The target was a YmaF family protein from Desulfosporosinus.

Target sequence: MRTGLTHVHSFSFVTSVNDQHSHTIAGQTSLGAAYGVSHVHCYKGTTSWNSGHVHYYSNITGPAIYLADGSHVHCHRGTTAMENNHSHSYCGTDYPSC

Starting antibody Fv, with heavy (HC) and light (LC) chains each numbered sequentially: VH: EVQLVESGGGLVQPGGSLRLSCAASEFDFAMSPMSWVRQAPGKGLEWVSVILGQFNTYYADSVKGRFTISRDNSKNTLYLQMNSLRAEDTGVYYCARDLNTEDPYWGQGTLVTVSS VL: DIQMTQSPSSLSASVGDRVTITCQASQDIYDLLNWYQQKPGKAPKLLIFDATDLHTGVPSRFSASGSGTDFTFTISSLQPEDIATYYCHQHAYEPYTFGQGTRLEIK

The predicted pose of the binder on its target:
């Protein structure tokens, strides 16, 4: 019934600076899940280690954004879990997939 | 079993504000799109809002600019902040998980009455 | 916004009758249409997802068909417990609108 549910996206982006440091968020999404006429991906993990800690993150992407070559990307936007009395925001797009 | 329990409904005057909560349990809340649907007394269902993840939000035109959907994944709780309430906002407000899938789940609803 | 128009708004039928409810979308929604049953004082219950697929545990007397803009929901042999209001719901495009509902009563 729906298409586009058999792929993942790799992602890598840097968080906001808070408490005088930042982290990298990198990994792969889940398989696609149908959402309206489009699809989304779940993603979770831990940030890179910095300043003695990591942060957990867990989120859902925005819908597919199609590129001219027929591949697509998704927006990732969120806030990490609190650790050491702070958190970080992030905003970026993942790498293209088909 | 999945549970969704709405709260925060009540009587409020036009122009007032109210914040609804929906406590979720027994599923991966952070990985589930969450929605609000309302039903005026004796009327049909009206979709209100959805949130995907933390920040991808969508609203019905009738509530845009007045209502804000949000979630706190650390507390497994969905929220609806309702401002500038009008009489036509009166109804039962349902919290729903995964409304766009083959396995949706609906709460029991909380009543909001907007009346002078 | 996509308007969802159900017909009829209400109907009355006898036990054992075949009941048909239709739903028309104001634009193409593919097969992204669900049918719900709601009994008084209860939350809606999904019967049919994506135009034709019977939800788990729903009796086989319920069925549905259609795609694009025209959709049909059928109860092949009406039972007393089928007294409810029935809604179609498109989930193709925000806002995810419902039909106005069809109130079904037993004669």
């Amino acid at each position: 019934m729906r298409t586009g549910l058999t792929h993942v996206h790799s992602f890598s982006f840097v968080t906001s600076v808070n408490d005088q440091h930042s982290h990298t968020i990198a990994g792969q999404t889940s398989l696609g899940a149908a959402y309206g006429v489009s699809h989304v991906h779940c993603y979770k993990g831990t940030t890179s280690w910095n300043s003695g800690h990591v942060h957990y993150y867990s989120n859902i992407t925005g819908p597919a954004i199609y590129l001219a070559d027929g591949s697509h990307v998704h927006c990732h936007r969120g806030t990490t879990a609190m650790e050491n009395n702070h958190s970080h925001s992030y905003c970026g797009t993942d790498y293209p997939s088909c | 079993e999945v549970q969704l329990v709405e709260s925060g409904g009540g009587l409020v005057q036009p122009g007032g504000s109210l914040r609804l909560s929906c406590a979720a349990s027994e599923f991966d809340f952070a990985m589930s799109p969450m929605s609000w649907v309302r039903q005026a007394p004796g009327k049909g269902l009206e979709w209100v809002s959805v949130i995907l993840g933390q920040f991808n939000t969508y609203y019905a035109d009738s509530v845009k600019g007045r209502f804000t959907i949000s979630r706190d994944n650390s507390k497994n709780t969905l929220y609806l902040q309702m401002n500038s309430l009008r009489a036509e906002d009166t109804g039962v407000y349902y919290c729903a998980r995964d409304l766009n899938t083959e396995d949706p789940y609906w709460g029991q609803g909380t009543l909001v009455t907007v009346s002078s | 916004d996509i308007q969802m128009t159900q017909s009829p708004s209400s109907l009355s039928a006898s036990v054992g009758d075949r009941v048909t409810i239709t739903c028309q979308a104001s634009q193409d929604i593919y097969d992204l249409l669900n049918w719900y049953q709601q009994k008084p004082g209860k939350a809606p219950k999904l019967l049919i997802f994506d135009a034709t697929d019977l939800h788990t545990g729903v009796p086989s007397r319920f069925s549905a068909s259609g795609s694009g803009t025209d959709f049909t929901f059928t109860i092949s042999s009406l039972q007393p417990e089928d007294i409810a209001t029935y809604y179609c719901h498109q989930h193709a495009y925000e806002p995810y609108t419902f039909g106005q509902g069809t109130r079904l009563e037993i004669k």

All structures and effects described here came from computational prediction of the binding interface, and none was measured.

## Step 1: HC 54, HC 100, LC 96

Glutamate in place of HC Gln54, glutamine in place of HC Asn100 and serine in place of LC Tyr96 were together predicted to be neutral. In CDR-H2, HC Gln54 had hydrogen-bonded to the backbone of target Ser58 and Thr79 and engaged Asn59; glutamate shifted toward Gly78 and Thr79. HC Gln100 kept the packing on target Tyr35, whereas LC Ser96 gave up both packing and a hydrogen bond there. New contacts elsewhere, including HC Pro33 against Tyr35, may have compensated. The starting design remained the incumbent.

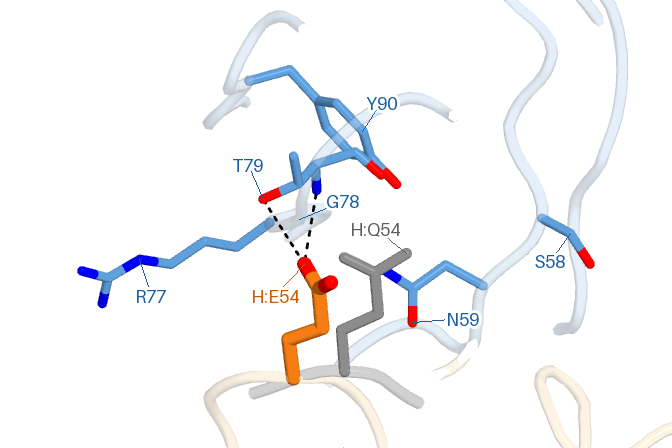
Glutamate (orange) in place of HC Gln54 (gray), with target residues including Ser58, Asn59 and Thr79 in blue. Each close-up shows one of several predicted models, with close polar atoms joined by dashes; the description keeps to bonds found in a majority of the models.

## Step 2: HC 52, HC 56

Predicted affinity fell sharply with proline in place of HC Leu52 and tryptophan in place of HC Asn56. HC Leu52 had packed on target Tyr35, while HC Asn56 only grazed target Ile60, Thr61 and Gly62. The variant could not be placed confidently and was dropped. Proline restricts the backbone and may have distorted CDR-H2.

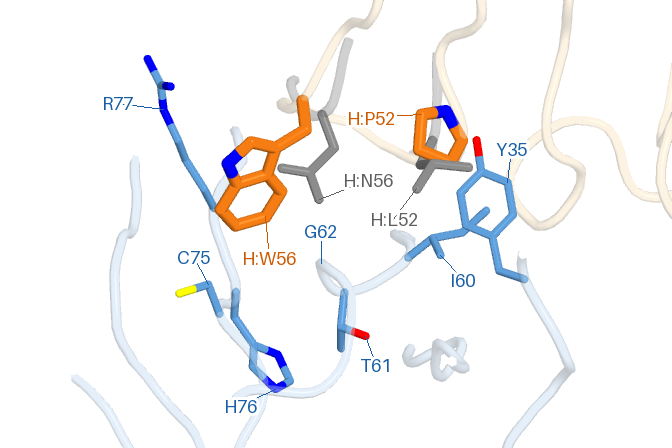
Tryptophan in place of HC Asn56 and proline in place of HC Leu52, overlaid on the earlier pose near target Tyr35, Thr61 and Arg77.

## Step 3: HC 58, LC 92

Valine in place of both HC Tyr58 and LC Ala92 was predicted to be strongly deleterious. HC Tyr58 had lightly touched target Tyr35 and Pro63, and LC Ala92, in CDR-L3, had shared a backbone-to-backbone hydrogen bond with target Val37. A branched side chain might have hindered that close approach, but no reliable pose emerged to show it. Neither edit was kept.

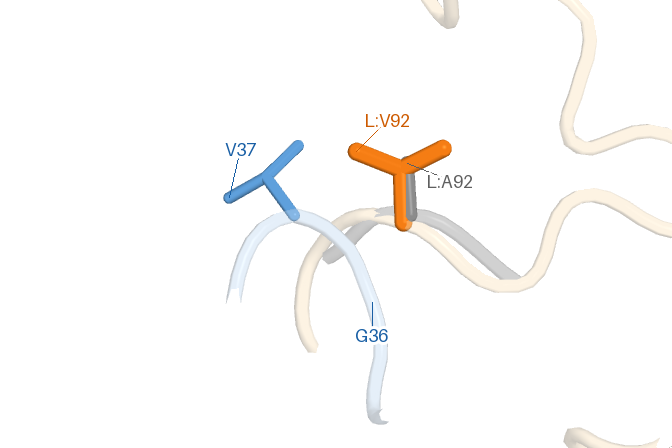
Valine in place of LC Ala92, with target Gly36 and Val37.

## Step 4: HC 33, LC 53

With aspartate in place of HC Pro33 and asparagine in place of LC Asp53, predicted affinity fell steeply. HC Pro33, in CDR-H1, had rested on target Ile60, while LC Asp53 had no consistent contact. The variant's placement was uncertain, though a charge against hydrophobic Ile60 seemed the likelier problem. The incumbent stood.

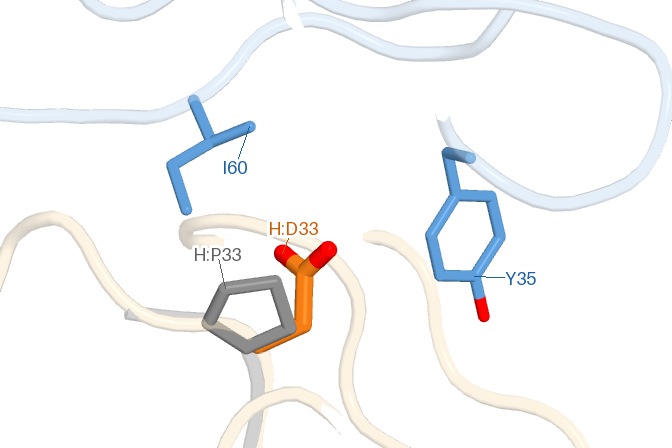
Aspartate in place of HC Pro33, overlaid on the earlier pose near target Tyr35 and Ile60.

## Step 5: HC 53, LC 93, LC 94

Histidine in place of HC Gly53, threonine in place of LC Tyr93 and isoleucine in place of LC Glu94 caused a large fall in predicted affinity. HC Gly53 had lain near target Asn59 and Ile60, perhaps with little room for a ring. LC Tyr93 had packed on target Val37, and LC Glu94 had made a hydrogen bond to target Tyr35 that isoleucine's side chain cannot form. No dependable pose was found, and the set was discarded.

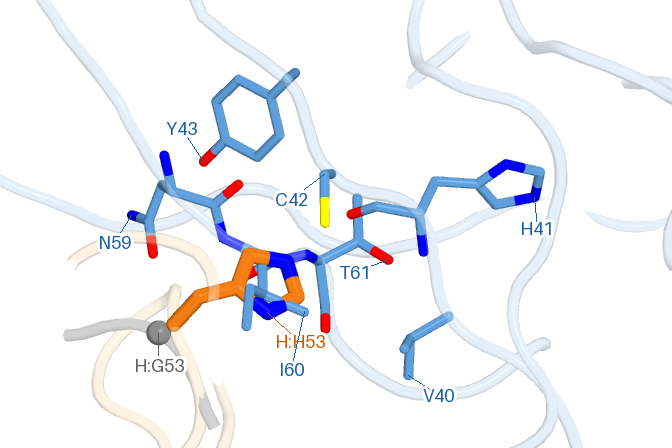
Histidine in place of HC Gly53, overlaid on the earlier pose near target Cys42, Asn59 and Ile60.

## Step 6: HC 53, HC 58, LC 32

Serine in place of HC Gly53, leucine in place of HC Tyr58 and isoleucine in place of LC Leu32 were predicted to be deleterious. LC Ile32 still packed on target Val37, HC Leu58 lost the tyrosine's light contacts, and HC Ser53 brushed target Asn59 and Arg77. Neighboring HC Gln54 lost its hydrogen bonds to target Asn59 and Thr79, suggesting a shift in CDR-H2. Gains elsewhere, including a salt bridge from HC Glu102 to target Arg2, apparently did not compensate, and the incumbent stayed.

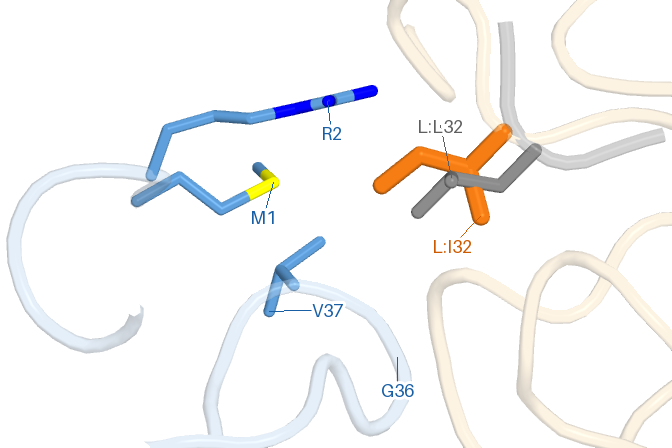
Isoleucine in place of LC Leu32, with target Arg2, Gly36 and Val37.

## Step 7: HC 31, LC 31

Predicted affinity fell heavily with asparagine in place of HC Met31 and tryptophan in place of LC Asp31. The flexible methionine had lain across target Cys42, Ser58 and Asn59, a surface that shorter, polar asparagine would probably cover less well. LC Asp31 had no stable partner. The variant had no trustworthy pose to settle the cause and was set aside.

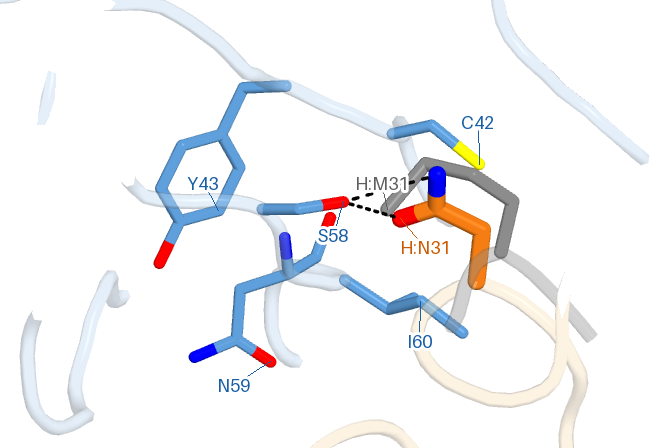
Asparagine in place of HC Met31, with target Cys42, Ser58 and Asn59.

## Step 8: HC 52, LC 92

Valine in place of HC Leu52, combined with phenylalanine in place of LC Ala92, was predicted to be highly deleterious. Valine might have fallen short of target Tyr35, and phenylalanine might have crowded the backbone hydrogen bond to target Val37. Both explanations stayed tentative because the complex could not be modelled confidently. The incumbent was unchanged.

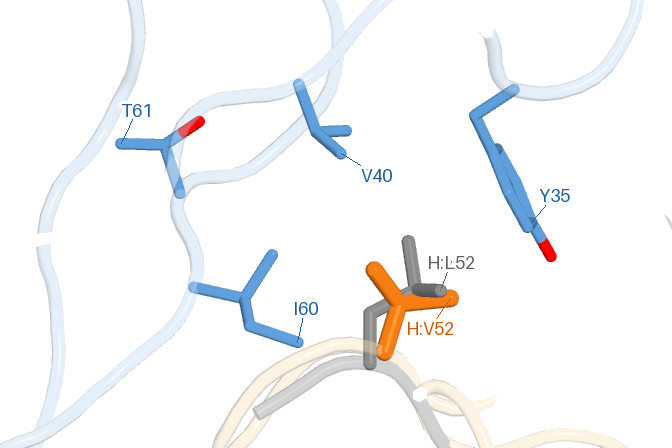
Valine in place of HC Leu52, overlaid on the earlier pose near target Tyr35, Val40 and Ile60.

## Step 9: HC 32, HC 56

With arginine in place of HC Ser32 and tryptophan in place of HC Asn56, predicted affinity rose. HC Arg32, like the serine, only skimmed target Ile60. Where asparagine had made slight contact, the broad indole of HC Trp56 packed on target Thr61 and Gly62 in a loop and Cys75, His76 and Arg77 in a strand. That added surface probably outweighed two lost contacts, HC Met31 with target Asn59 and HC Phe55 with target Gly78. The result also pointed to proline as the trouble in step 2. Both edits entered the incumbent.

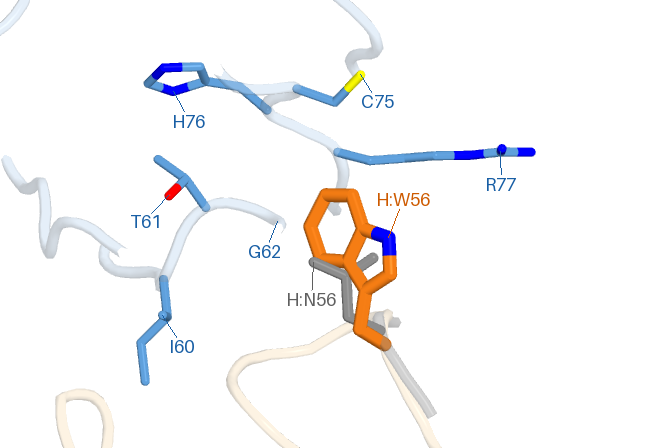
Tryptophan in place of HC Asn56, with target Thr61, Gly62, Cys75, His76 and Arg77.

## Step 10: HC 52, LC 50, LC 96

Glutamate in place of HC Leu52, asparagine in place of LC Asp50 and lysine in place of LC Tyr96 produced a steep fall in predicted affinity. Two residues that had packed on target Tyr35 became charged, and LC 50 lost the charge behind its salt bridge to target Arg2. No convincing pose resulted. Since serine at LC 96 had been tolerated in step 1, losing that tyrosine was unlikely to be the whole cause. The edits were dropped.

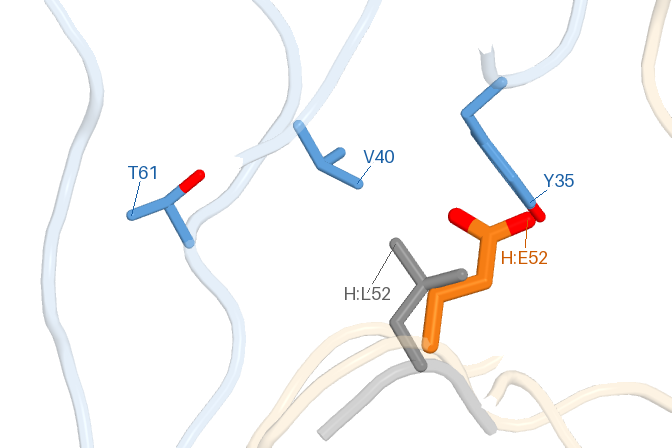
Glutamate in place of HC Leu52, overlaid on the earlier pose near target Tyr35, Val40 and Thr61.

## Step 11: HC 33, LC 50

Phenylalanine in place of HC Pro33 and tyrosine in place of LC Asp50 were predicted to be beneficial. Proline had reached only target Ile60, but the phenyl ring also met Tyr35 and Val40, plausibly filling out a hydrophobic patch. In CDR-L2, LC Tyr50 packed against target Arg2, and LC Asp31 took over the salt bridge, so the arginine had both an aromatic and an acidic partner. This variant became the incumbent.

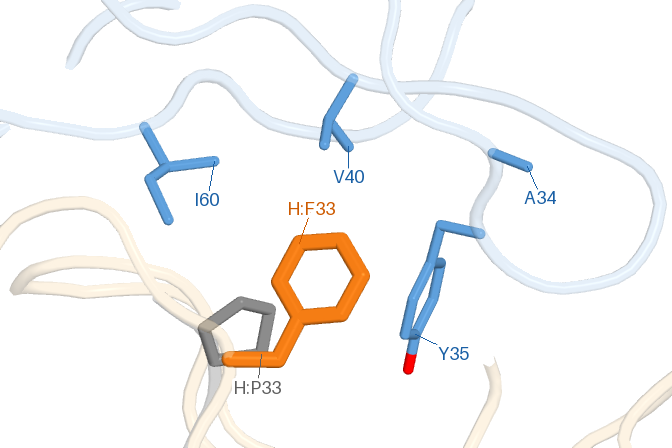
Phenylalanine in place of HC Pro33, with target Tyr35, Val40 and Ile60.

## Step 12: HC 55, LC 32

Predicted affinity fell markedly with leucine in place of HC Phe55 and valine in place of LC Leu32. HC Leu55 still touched target Arg77, though without an aromatic face. The shorter LC Val32 contacted target Gly36 instead of Val37, and LC Glu94 lost its hydrogen bond and packing with target Tyr35. The light chain's hold on this stretch appeared to have loosened, and the incumbent was retained.

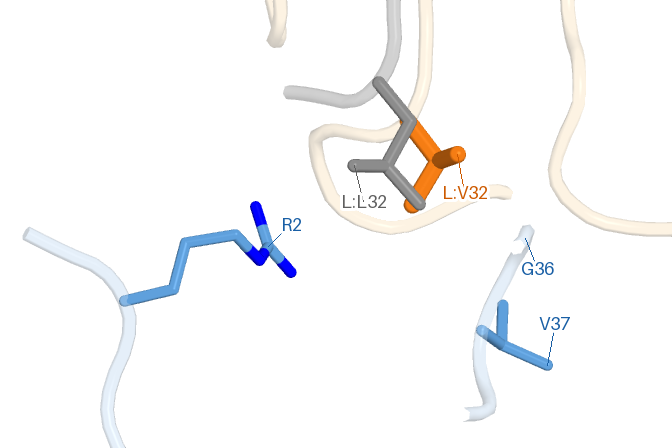
Valine in place of LC Leu32, with target Arg2, Gly36 and Val37.

## Step 13: HC 52, LC 94

Phenylalanine in place of HC Leu52 and tyrosine in place of LC Glu94 were predicted to be severely deleterious. Both original residues had packed on target Tyr35, the glutamate also hydrogen-bonding to it. Two more rings may have overfilled that space, although the pose was too uncertain to tell. Neither was carried forward.

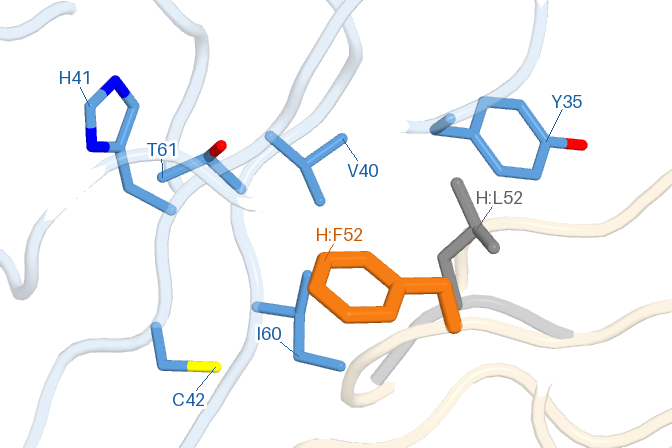
Phenylalanine in place of HC Leu52, overlaid on the earlier pose near target Tyr35, Val40 and Ile60.

## Step 14: HC 33, HC 52, LC 92

With tryptophan in place of both HC Phe33 and HC Leu52, and leucine in place of LC Ala92, predicted affinity fell a long way. All three edits added bulk where the incumbent already met target Tyr35, Val37, Val40 and Ile60. Crowding was a reasonable guess, but the variant had no reliable placement and was discarded.

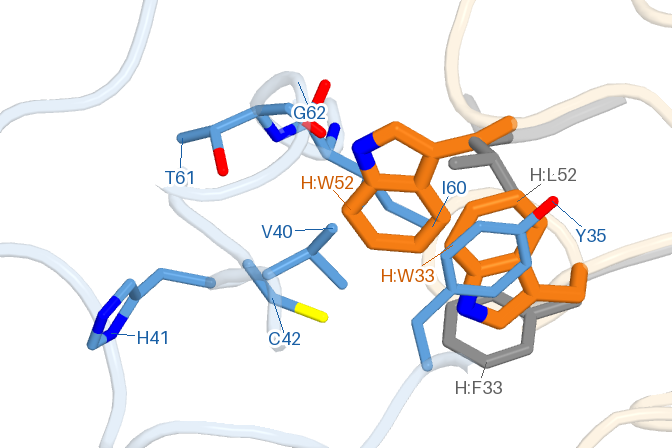
Tryptophan in place of HC Phe33 and HC Leu52, overlaid on the earlier pose near target Tyr35, Val40 and Ile60.

## Step 15: HC 33, HC 56

Proline in place of HC Phe33 and asparagine in place of HC Trp56, both starting residues, were predicted to be deleterious. HC Pro33 kept target Ile60 but lost Tyr35 and Val40, and HC Asn56 returned to glancing contact around target Thr61 and Gly62. With HC Arg32 and LC Tyr50 still present, the comparison showed that the two aromatics contributed as a pair, without separating their shares. The incumbent kept both.

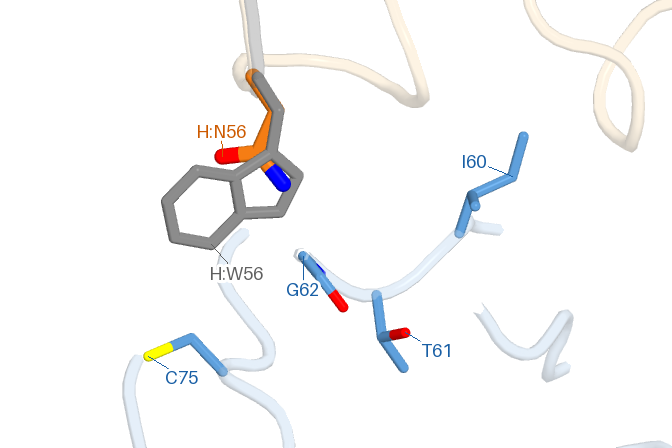
Asparagine in place of HC Trp56, with target Thr61, Gly62 and Cys75.

## Step 16: HC 100, HC 101, LC 32

Glutamine in place of both HC Asn100 and HC Thr101, with tyrosine in place of LC Leu32, was predicted to be beneficial. In CDR-H3, HC Gln100 preserved the packing on target Tyr35, and HC Gln101 hydrogen-bonded to the backbone of target Ala34, which the shorter threonine had scarcely reached. In CDR-L1, LC Tyr32 covered target Gly36 as well as Val37; glycine leaves its backbone exposed for a flat ring to lie against. HC Phe33 also gained contact with Ala34. No edit could be credited alone, and all three joined the incumbent.

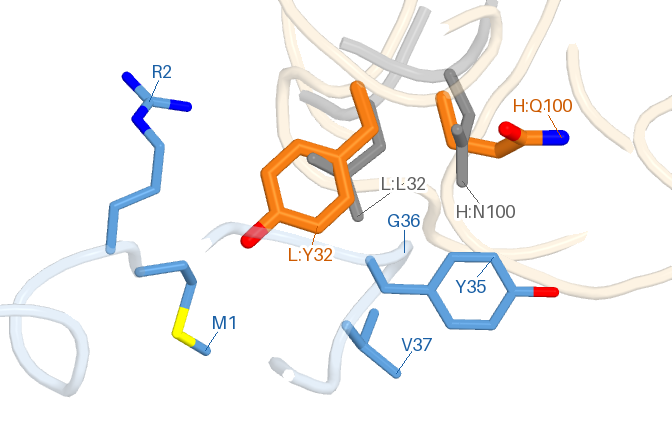
Tyrosine in place of LC Leu32 and glutamine in place of HC Asn100, with target Tyr35, Gly36 and Val37.

## Step 17: HC 28, HC 100, LC 31

Leucine in place of HC Asp28, glycine in place of HC Gln100 and serine in place of LC Asp31 brought a large fall in predicted affinity. None of the new residues held a consistent contact. The light touch on target Lys44, the packing on Tyr35 and the salt bridge to Arg2 disappeared, respectively. HC Gln54 also lost its hydrogen bond to target Ser58, and HC Met31 and HC Phe33 each lost a contact, suggesting wider loosening. The incumbent stood.

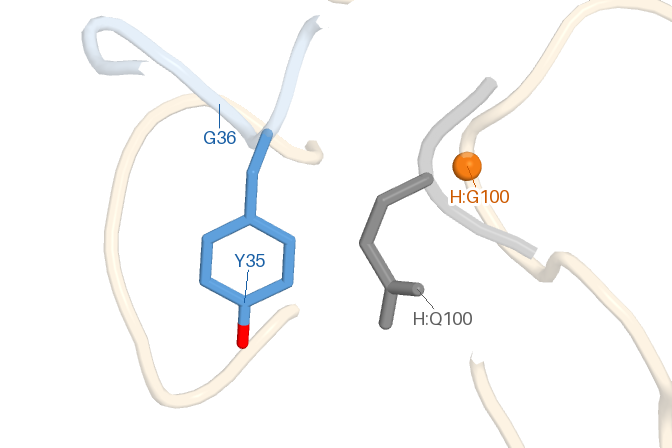
Glycine in place of HC Gln100, with target Tyr35 and Gly36.

## The resulting design

The best design came from step 16: VH: EVQLVESGGGLVQPGGSLRLSCAASEFDFAMRFMSWVRQAPGKGLEWVSVILGQFWTYYADSVKGRFTISRDNSKNTLYLQMNSLRAEDTGVYYCARDLQQEDPYWGQGTLVTVSS VL: DIQMTQSPSSLSASVGDRVTITCQASQDIYDYLNWYQQKPGKAPKLLIFYATDLHTGVPSRFSASGSGTDFTFTISSLQPEDIATYYCHQHAYEPYTFGQGTRLEIK

It carried HC Arg32, Phe33, Trp56, Gln100 and Gln101 and LC Tyr32 and Tyr50. Its interface was modelled confidently, and its predicted affinity was far above that of the start.

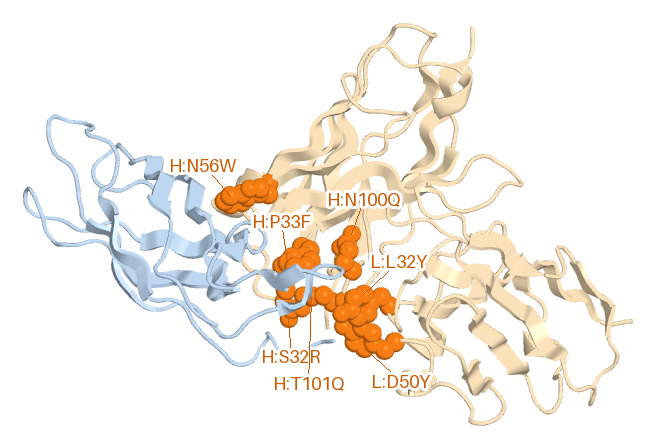
The final complex, with the target pale blue, the binder pale orange and side chains that differ from the start as orange spheres.

## What the predictions favored

Target Tyr35 was the center of the interface. The predictions favored surrounding it with phenylalanine at HC 33, which also covered target Val40 and Ile60, leucine at HC 52, a packing side chain such as glutamine at HC 100, and hydrogen bonds from LC Glu94 and, less critically, LC Tyr96.

Aromatic faces were favored at HC 56 for the target's Thr61, Gly62 and Cys75 to Arg77, at HC 55 for Arg77, and at LC 32 for Gly36 and Val37. Target Arg2 suited a nearby acid, LC Asp31, with tyrosine alongside at LC 50. Long polar side chains at HC 54 and HC 101 reached exposed target backbone, and HC Met31 covered the surface around target Cys42.

The predictions disfavored replacing HC Leu52 or LC Glu94, enlarging HC Gly53 or LC Ala92, putting aspartate or tryptophan at HC 33, using isoleucine or valine at LC 32, and stripping side chains that contacted target Tyr35 and Arg2 together. Each of these was tried only alongside other edits, so the cautions are inferences about the individual positions.